# Reading a 79-residue minibinder against a *Graphocephala atropunctata* dehydrogenase, residue by residue

Target, a dehydrogenase from *Graphocephala atropunctata* (possibly one domain of it): MDKRTVLVTGVSSGVGRHLSRQLVQKGVTVIGVARTEASLQELAEELKSGPGQFHYKKVDIANEAEVIELFAWIEGNQKKIDVLINNAGVFNFATLTDGKLEEWKVVVDTIVTGYSIVTREAVKSMKKHQISDGLIINIQSVCAKVVLPMGAYMYSACEHALDVLGSGLRHELQQQQLPIRISKINPSLIKTEKVANNPAYNQMPAVEMQDVADCVVYLLGAPKHVEISDITLRPINSPF

Starting minibinder, 79 residues: MRRRRRRIRVIRVRPPDDDDDGYEVNFEDVEEPVVLDEEEFEEFLEDLLEIAKRNPNIRLYAMDMGDYLLIIIVIDEEE

This is the structural model for those sequences.
């Protein structure tokens, strides 16, 4: 595990930030990307003492030129990734009947197009560097599996599309006989730091960020002849 | 033969920034949000939790989504 170099998208807050902490604590080299420079700098300062390493770059994954520059920067620093964790997300409540095109495009451009750009460049990098045990993890959401009655249907459509694209990628990797596994993690009803120090909120059942991090650690430790295709986690007895 | 009906209701909450106003709470079928300060929001959640404790057919979950918190109310009814 500590010999892994892991690229994580969406590390400025939430699951991505927590995961970066957990991986660095386990000796992993993490390359974290997000759109907010200040948040990246703060996280890097927090993780400076190790035992792993944290490197960062400000990247909007929906911007192809920035993603290409990211991979050039990684190579220029004599690093090569063997794990990609797609976690960046964006969300809004734009409805199908009254939503604005730009609101819809924001979700499509990040989740569908952005994940695809990063994944394409990661596979190219892994091929170039002859990575012998590659892993791509897509962190999805319950909205990839169900349609909740909350108005964010373009977001749910994009999450479903992400699920399909991961399956399609697996077929392409097999056809090319590339030693790269694909895993999907589907957390349902997850809580992050948005409501801190509220005793009543803390009593409500949810998936915790640590539960997701534990799944990632499990995937990173799985033997390379085993592809764990899907992990779905939810509070006990939840309907979804 | 027993059948169950399940209804799901979602309350949208926009949490405040550090020293900002309160929590903007949007109830279903209500046009304008209610703004609750920290203490009022805690009392609101405590009331929901008490309702769920007294009514085993009602379950509560929280889910963070973007800049929002969703309170998800699952109501199971028997026919």

## The site

The binder covered a largely greasy patch of the target. On one side were F91, F93 and the loop P149–G151. In the middle ran the loop from L189 to N198, with polar T192 and charged K191, E193 and K194. Beyond it lay A200, Y201, Q203 and M204, then P205 and the C-terminal stretch P235–F240. The binder met this surface with strands 1, 4 and 5 and with helix 1.

All of this, the structures as much as the shifts in affinity, is what a computational model predicts; none of it was observed at the bench. Each variant is compared with the parent sequence, meaning the best design up to that point, and a variant replaces the parent only if it is predicted to bind better.

## Strand 4 and its neighbors

The first variant was F41L + L45Q + R59Q + Y61G. In the binder, Y61 lay against target L189, P205, P235, S238 and P239, while L45 covered A200, Y201 and M204. R59 hydrogen-bonded to the backbone of N237, and F41 only grazed V195 and N198. Predicted affinity fell steeply, and the model could no longer place the binder with assurance. Glycine has no side chain to fill the space Y61 occupied, which may be part of the reason, but four replacements came together.

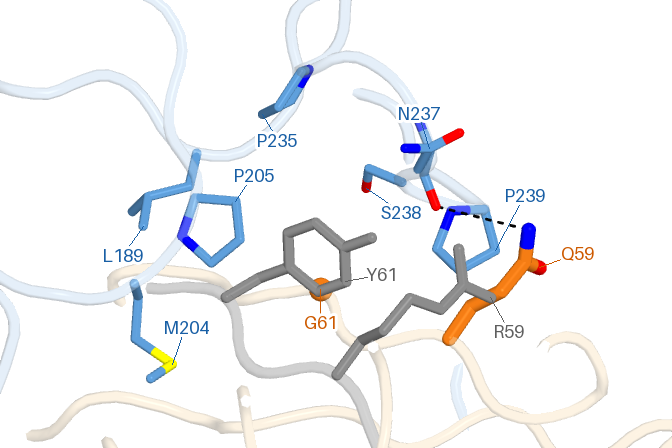
Close-up of Y61G and R59Q near target L189, P205, N237 and P239, with the old side chains gray, the new ones orange and the target's residues blue. Each close-up shows one of several predicted models, with close polar atoms joined by dashes; the text follows the consensus of the predictions, so the two can differ.

Next came R12P + L60M + Y61R, again on the starting design. Binder R12 rested on F93 and hydrogen-bonded to the backbone of M150; L60 made slight contact with M204 and P205. The calculation strongly disfavored this variant, and no trustworthy placement came out of it. Y61R probably hurt by putting a charge among L189 and the prolines, though R12P could have contributed.

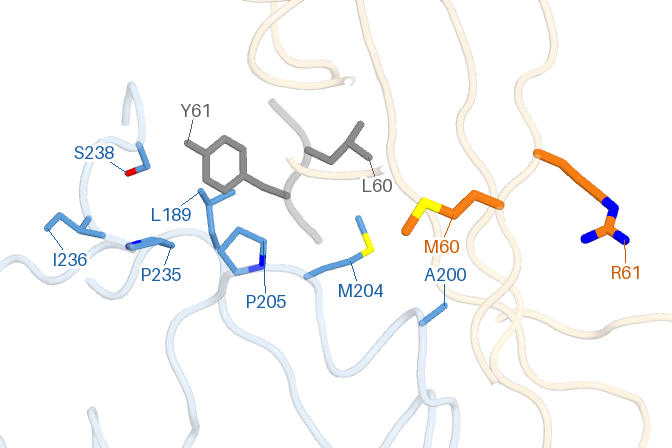
Close-up of Y61R and L60M, laid onto the earlier design's pose, near target L189, M204, P205 and P235.

The third variant, R59K + D67L + Y68N + L70S, reached into strand 5. There Y68 sat against F91 and F93, and L70 against M150. D67 was at the edge of K194. Predicted affinity dropped by a large margin, with the binding mode left unresolved. Y68N and L70S both swapped nonpolar or aromatic surface for small polar groups facing greasy residues, a plausible cause that this mixture cannot prove.

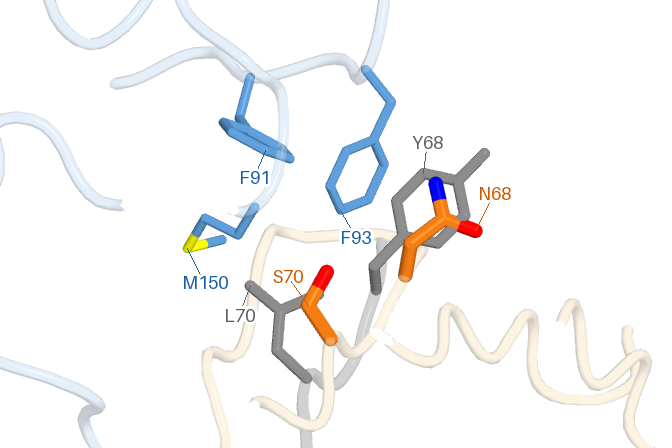
Close-up of Y68N and L70S near target F91, F93 and M150.

L49V + K53R + L60A was milder. L49, on helix 1, touched A200 and Q203; K53 had no steady contact with the target. Predicted affinity was essentially unchanged, so the parent sequence stayed. V49 kept A200 but let go of Q203, and A60 grazed the same two residues as before. L45 also lost A200, and M63 lost V142. The replacements at 49 and 60 stayed nonpolar, which may be why these small losses cost so little.

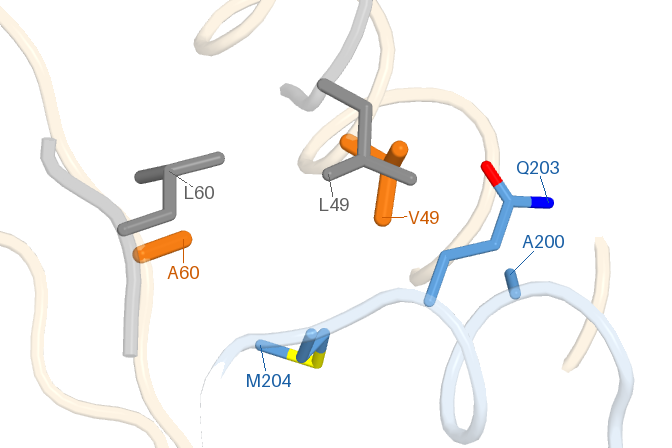
Close-up of L49V and L60A near target A200, Q203 and M204.

Then L60V + A62P + M65I, still on the starting design. A62 had contacted K191 and Y201, and M65 had contacted F91 and Y155. Predicted affinity rose plainly, and this variant became the parent sequence. P62 kept K191, gave up Y201 and gained M204 and A206; I65 held both of its old partners, and V60 still only skimmed M204 and P205. Elsewhere F41 now met V195 and I72 met L189, while L70 moved from M150 to F93. The larger nonpolar side chain at 62 probably helped, but the three replacements were not separated.

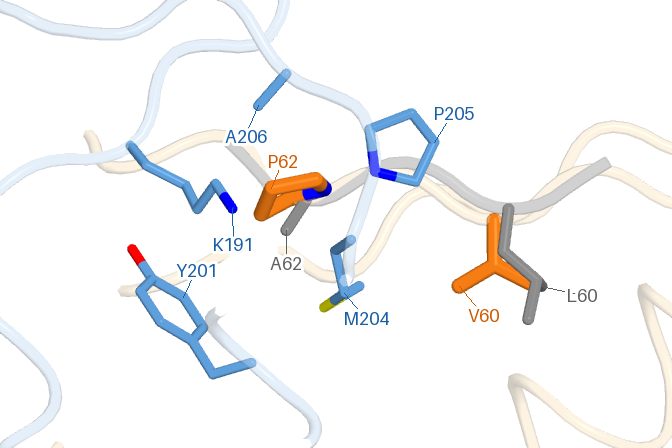
Close-up of A62P and L60V near target K191, Y201, M204 and A206.

## Y61, strand 5 and the first turns of helix 1

On the new parent sequence, L45S + E46Y + Y61F + V74D was tried. L45 now touched A200 and Y201, E46 brushed A200, and V74 sat on P239. Predicted affinity fell heavily. Yet F61 kept every contact Y61 had made, and D74 stayed on P239. S45 gained a hydrogen bond to N198 but lost Y201, while Y46 settled on A200. A small polar serine in place of leucine is one likely cost, though the contacts don't account for the size of the drop.

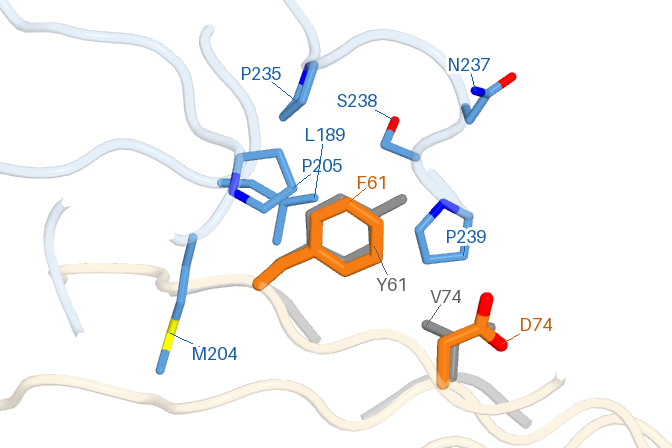
Close-up of Y61F and V74D near target L189, P205, P235 and P239.

R12E + E46P + R59K + L70W followed. In the parent, R12 and L70 both rested on F93, and R59 held the backbone of N237. The calculation disfavored the variant strongly, and the pose could not be trusted. R12E reversed a charge beside F93 and M150, which may have mattered, but any of the four could be responsible.

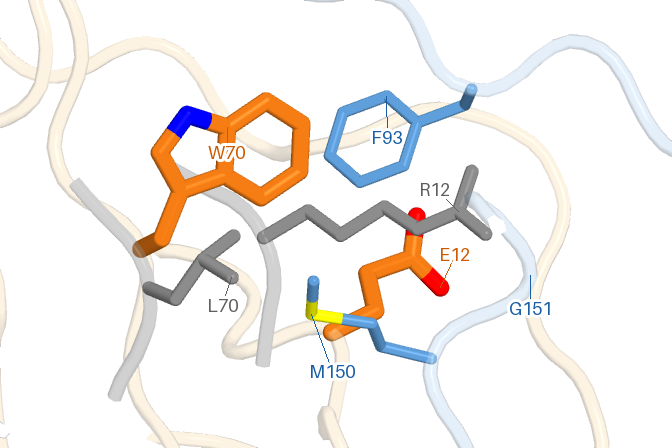
Close-up of L70W and R12E, laid onto the earlier design's pose, near target F93, M150 and G151.

E42D + Y61F + I65L looked gentler on paper. E42, on helix 1, lay against N198 and P199. Even so, predicted affinity fell by a wide margin. D42 formed a hydrogen bond to N198 but lost P199, and F61 and L65 kept the contacts of the residues they replaced. Binder D64, which was not changed, lost its contact with K191 and its hydrogen bond to the backbone of T192. Fewer polar contacts there may explain part of the fall; which replacement set it off is unclear.

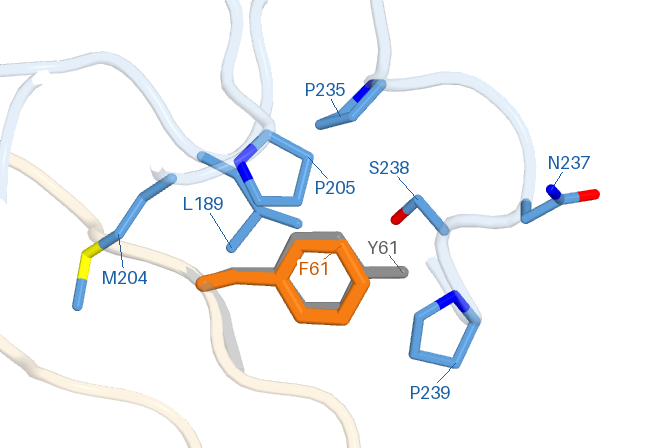
Close-up of Y61F near target L189, P205, P235, S238 and P239.

## R12, P15 and the start of helix 1

R12V + P33I + E42D + L45M paired a strand 1 replacement with two on helix 1. P33 had no steady contact with the target. Predicted affinity came out far lower than the parent's, again without a reliable placement. R12V removed a positive charge, a possible factor, but nothing here separates it from the other three.

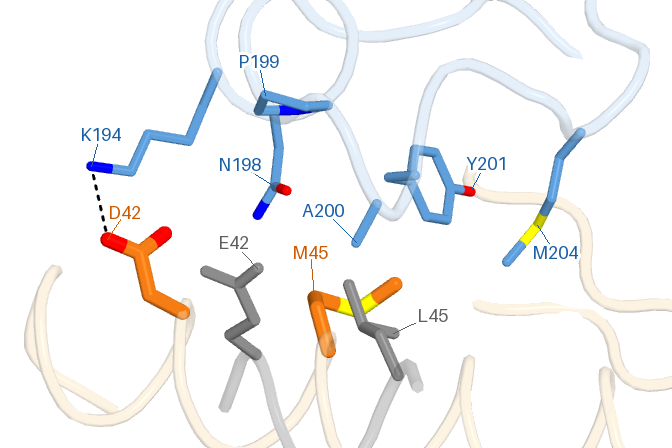
Close-up of L45M and E42D near target N198, P199, A200, Y201 and M204.

In R12D + P15K + F41L + E42D, P15 had rested on K194 and F41 on V195. Predicted affinity fell, though less sharply. D12 still lay on F93, and D42 reached the backbone of A200. K15 lost its contact with K194, and L41 merely grazed N198. K15 and K194 are both positively charged, so repulsion is a reasonable guess for that loss.

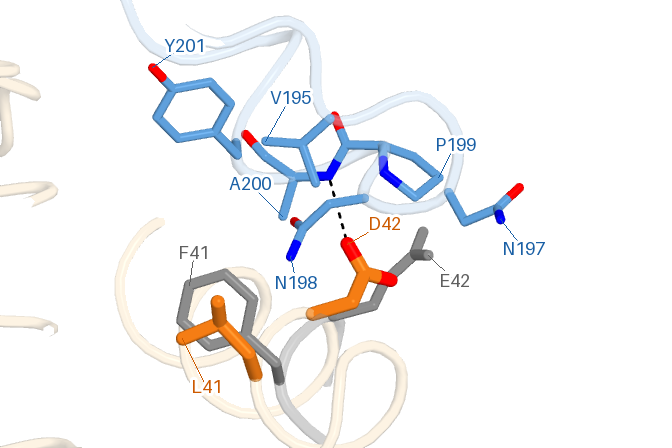
Close-up of E42D and F41L near target V195, N198, P199 and A200.

Y23M + R59D + L70V touched three strands. Y23 had sat on V195. The calculation disfavored this variant by a plain margin. M23 and V70 kept the contacts of their predecessors, but D59 had no steady contact and the hydrogen bond to the backbone of N237 was gone. Swapping a positive for a negative charge there is the likeliest reason, with some doubt because F41 and I72 also lost contacts.

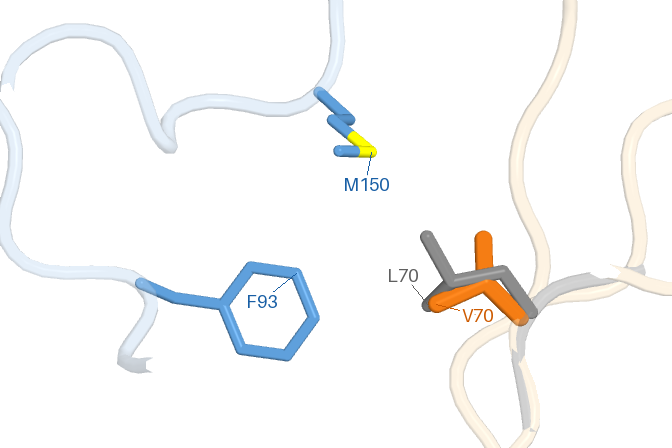
Close-up of L70V near target F93 and M150.

## The greasy core: positions 10, 49, 69 and 70

V10N + R12D + L49Y + L69V altered four contact positions at once. V10 had met M150, L49 had met A200, and L69 had met Y201. Predicted affinity collapsed, with no dependable pose. V10N put a polar group against M150, one likely penalty among several candidates.

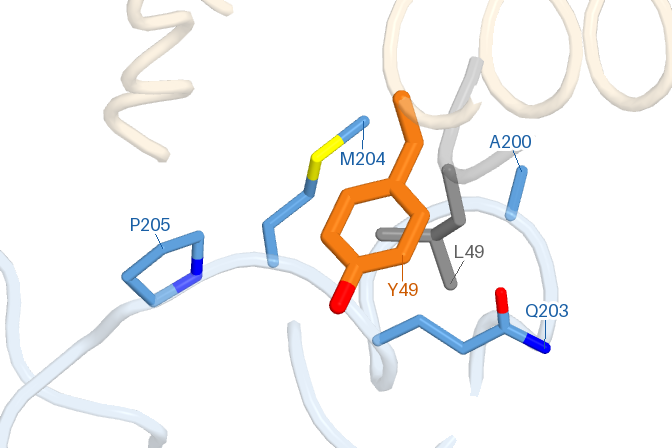
Close-up of L49Y near target A200, Q203, M204 and P205.

R6K + E38L + L70V was far more conservative. R6 sat on P239, and E38 hardly reached A196 and N197. It too was strongly disfavored, and the model lost its grip on the binding mode. R6K kept the charge and L70V stayed nonpolar, so the known contacts give no good explanation.

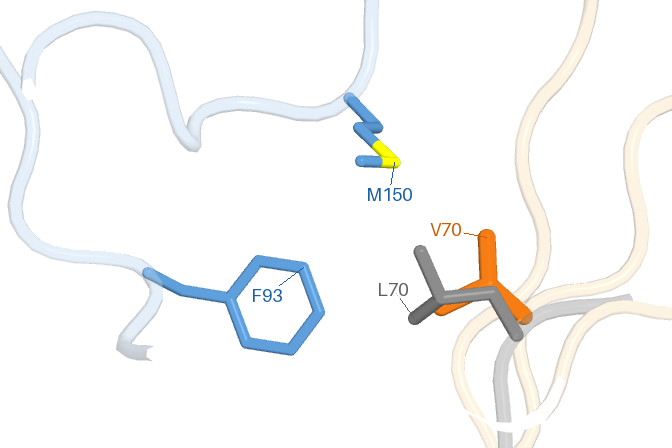
Close-up of L70V near target F93 and M150.

V10F + V35S + E42D + Y61F came next; V35 faced no steady target contact. Predicted affinity declined plainly. F10 gained P149 beside M150, and D42 hydrogen-bonded to N198. F61 lost S238 but kept its other four partners. Y61F removed a polar hydroxyl, which may have cost something, although R6, I8 and L45 each lost a contact as well.

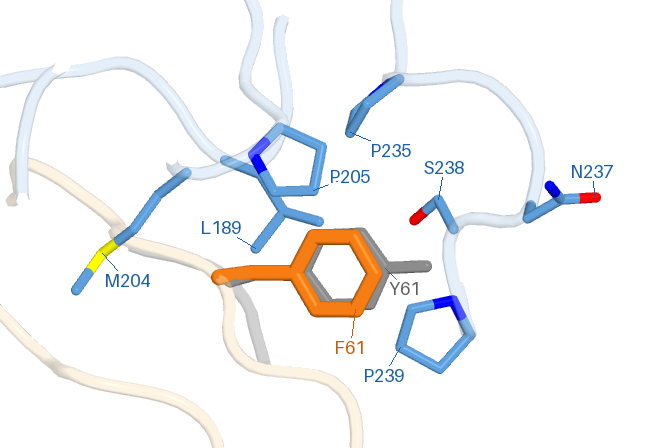
Close-up of Y61F near target L189, P205, P235, S238 and P239.

P15K + E38Q + L49I + Y68D returned to Y68, which faced F91 and F93. Predicted affinity dropped severely, and the placement was not credible. Y68D traded an aromatic ring for a negative charge in front of two phenylalanines, a probable contributor, with P15K a second suspect.

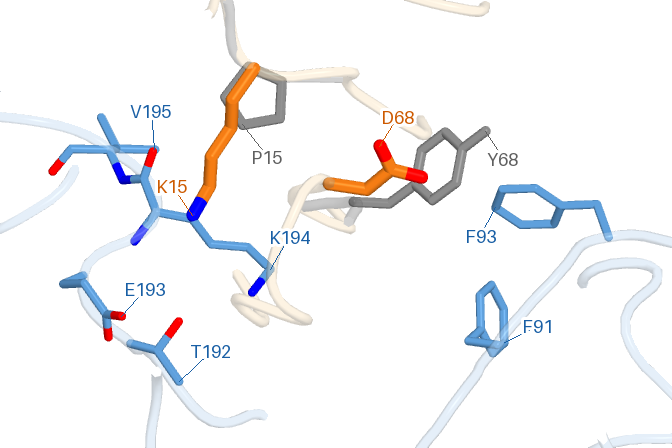
Close-up of Y68D and P15K, laid onto the earlier design's pose, near target F91, F93, K194 and V195.

R12P + Y23F + V60I left the helix alone. Its predicted affinity was lower than the parent's. P12 stayed on F93, F23 stayed on V195, and I60 met M204 more firmly. The contacts therefore don't explain the decline; the lost positive charge at 12 is one possibility.

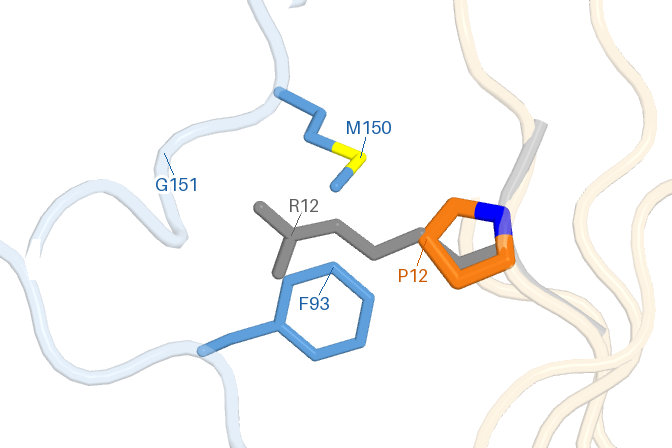
Close-up of R12P near target F93, M150 and G151.

L49N + M63V + L69E + I72Y hit four nonpolar positions. M63 had touched L148 and L189, and I72 had touched L189. The variant was heavily disfavored, with no confident arrangement to inspect. L69E placed a charge where leucine had met Y201, and L49N added polarity near A200; either could have hurt.

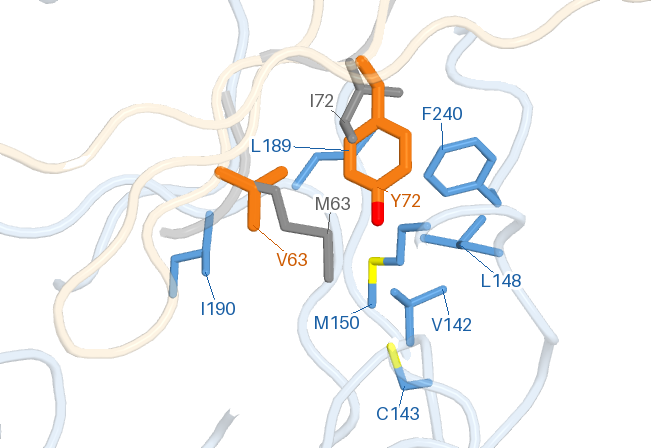
Close-up of M63V and I72Y, laid onto the earlier design's pose, near target L148, M150, L189 and F240.

V10F + E42D + L45M + L70I combined strands 1 and 5 with helix 1. The old residues faced M150 (V10), N198 and P199 (E42), A200 and Y201 (L45), and F93 (L70). Predicted affinity rose plainly, and the variant became the parent sequence. F10 covered P149 as well as M150, D42 hydrogen-bonded to N198, and I70 kept F93. M45 gave up A200 but reached N198, Y201 and M204. Larger nonpolar reach at 10 and 45 fits the gain, though the four were not tested apart.

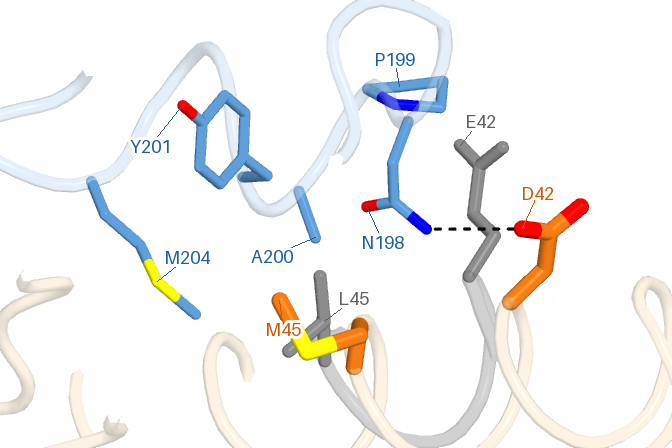
Close-up of L45M and E42D near target N198, P199, A200, Y201 and M204.

## The best design overall

That last variant was the best of all, with a predicted affinity far above the starting design's. It carried V10F, E42D, L45M, L60V, A62P, M65I and L70I.

Final sequence: MRRRRRRIRFIRVRPPDDDDDGYEVNFEDVEEPVVLDEEEFDEFMEDLLEIAKRNPNIRVYPMDIGDYLIIIIVIDEEE

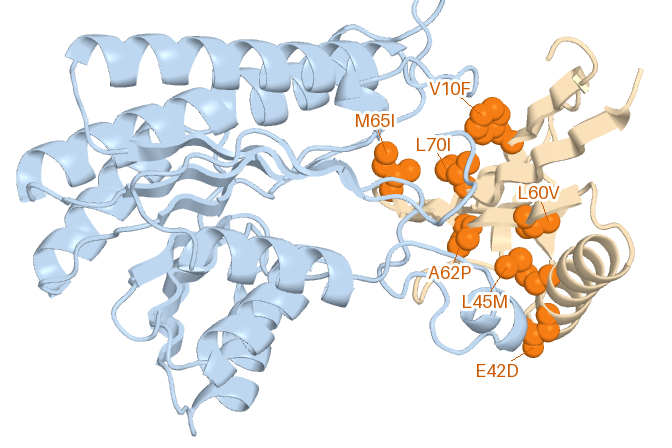
The whole final complex, with the target pale blue, the binder pale orange and the side chains that differ from the start shown as orange spheres.

## What this target wants from a binder

The predictions favor nonpolar side chains over most of the patch. At 10, phenylalanine covered P149 and M150 in the best design, and at 45, methionine spanned N198, Y201 and M204. Both had also appeared in variants that fell, so they seem to depend on their company. Proline at 62 and isoleucine at 65 arrived with the first gain. At 70, isoleucine was in the best design, while variants with serine, tryptophan or valine all fell. Position 49 tolerated valine; the variants with asparagine, tyrosine or isoleucine there fared badly, but never alone.

Aromatic residues look worth keeping at 61, against L189 and the prolines, and at 68, against F91 and F93. Every variant that changed either one lost predicted affinity. Even Y61F, which kept most contacts, never appeared in a gain, though it was never isolated.

Polar groups belong at a few points. R59 is best left as arginine, hydrogen-bonded to the backbone of N237, since glutamine, lysine and aspartate all came with losses. R12 showed the same pattern with proline, glutamate, valine and aspartate. D64, never changed, hydrogen-bonded to T192 and Y201, and G66 used its backbone to reach K194. Aspartate at 42 can bond to N198, but it appeared in both losing and winning variants.

What the predictions advise against is charge or small polar groups facing the greasy residues, a lysine at 15 near K194, and many simultaneous changes at contact positions. Single replacements at 12, 61 and 70 would settle much of what remains uncertain.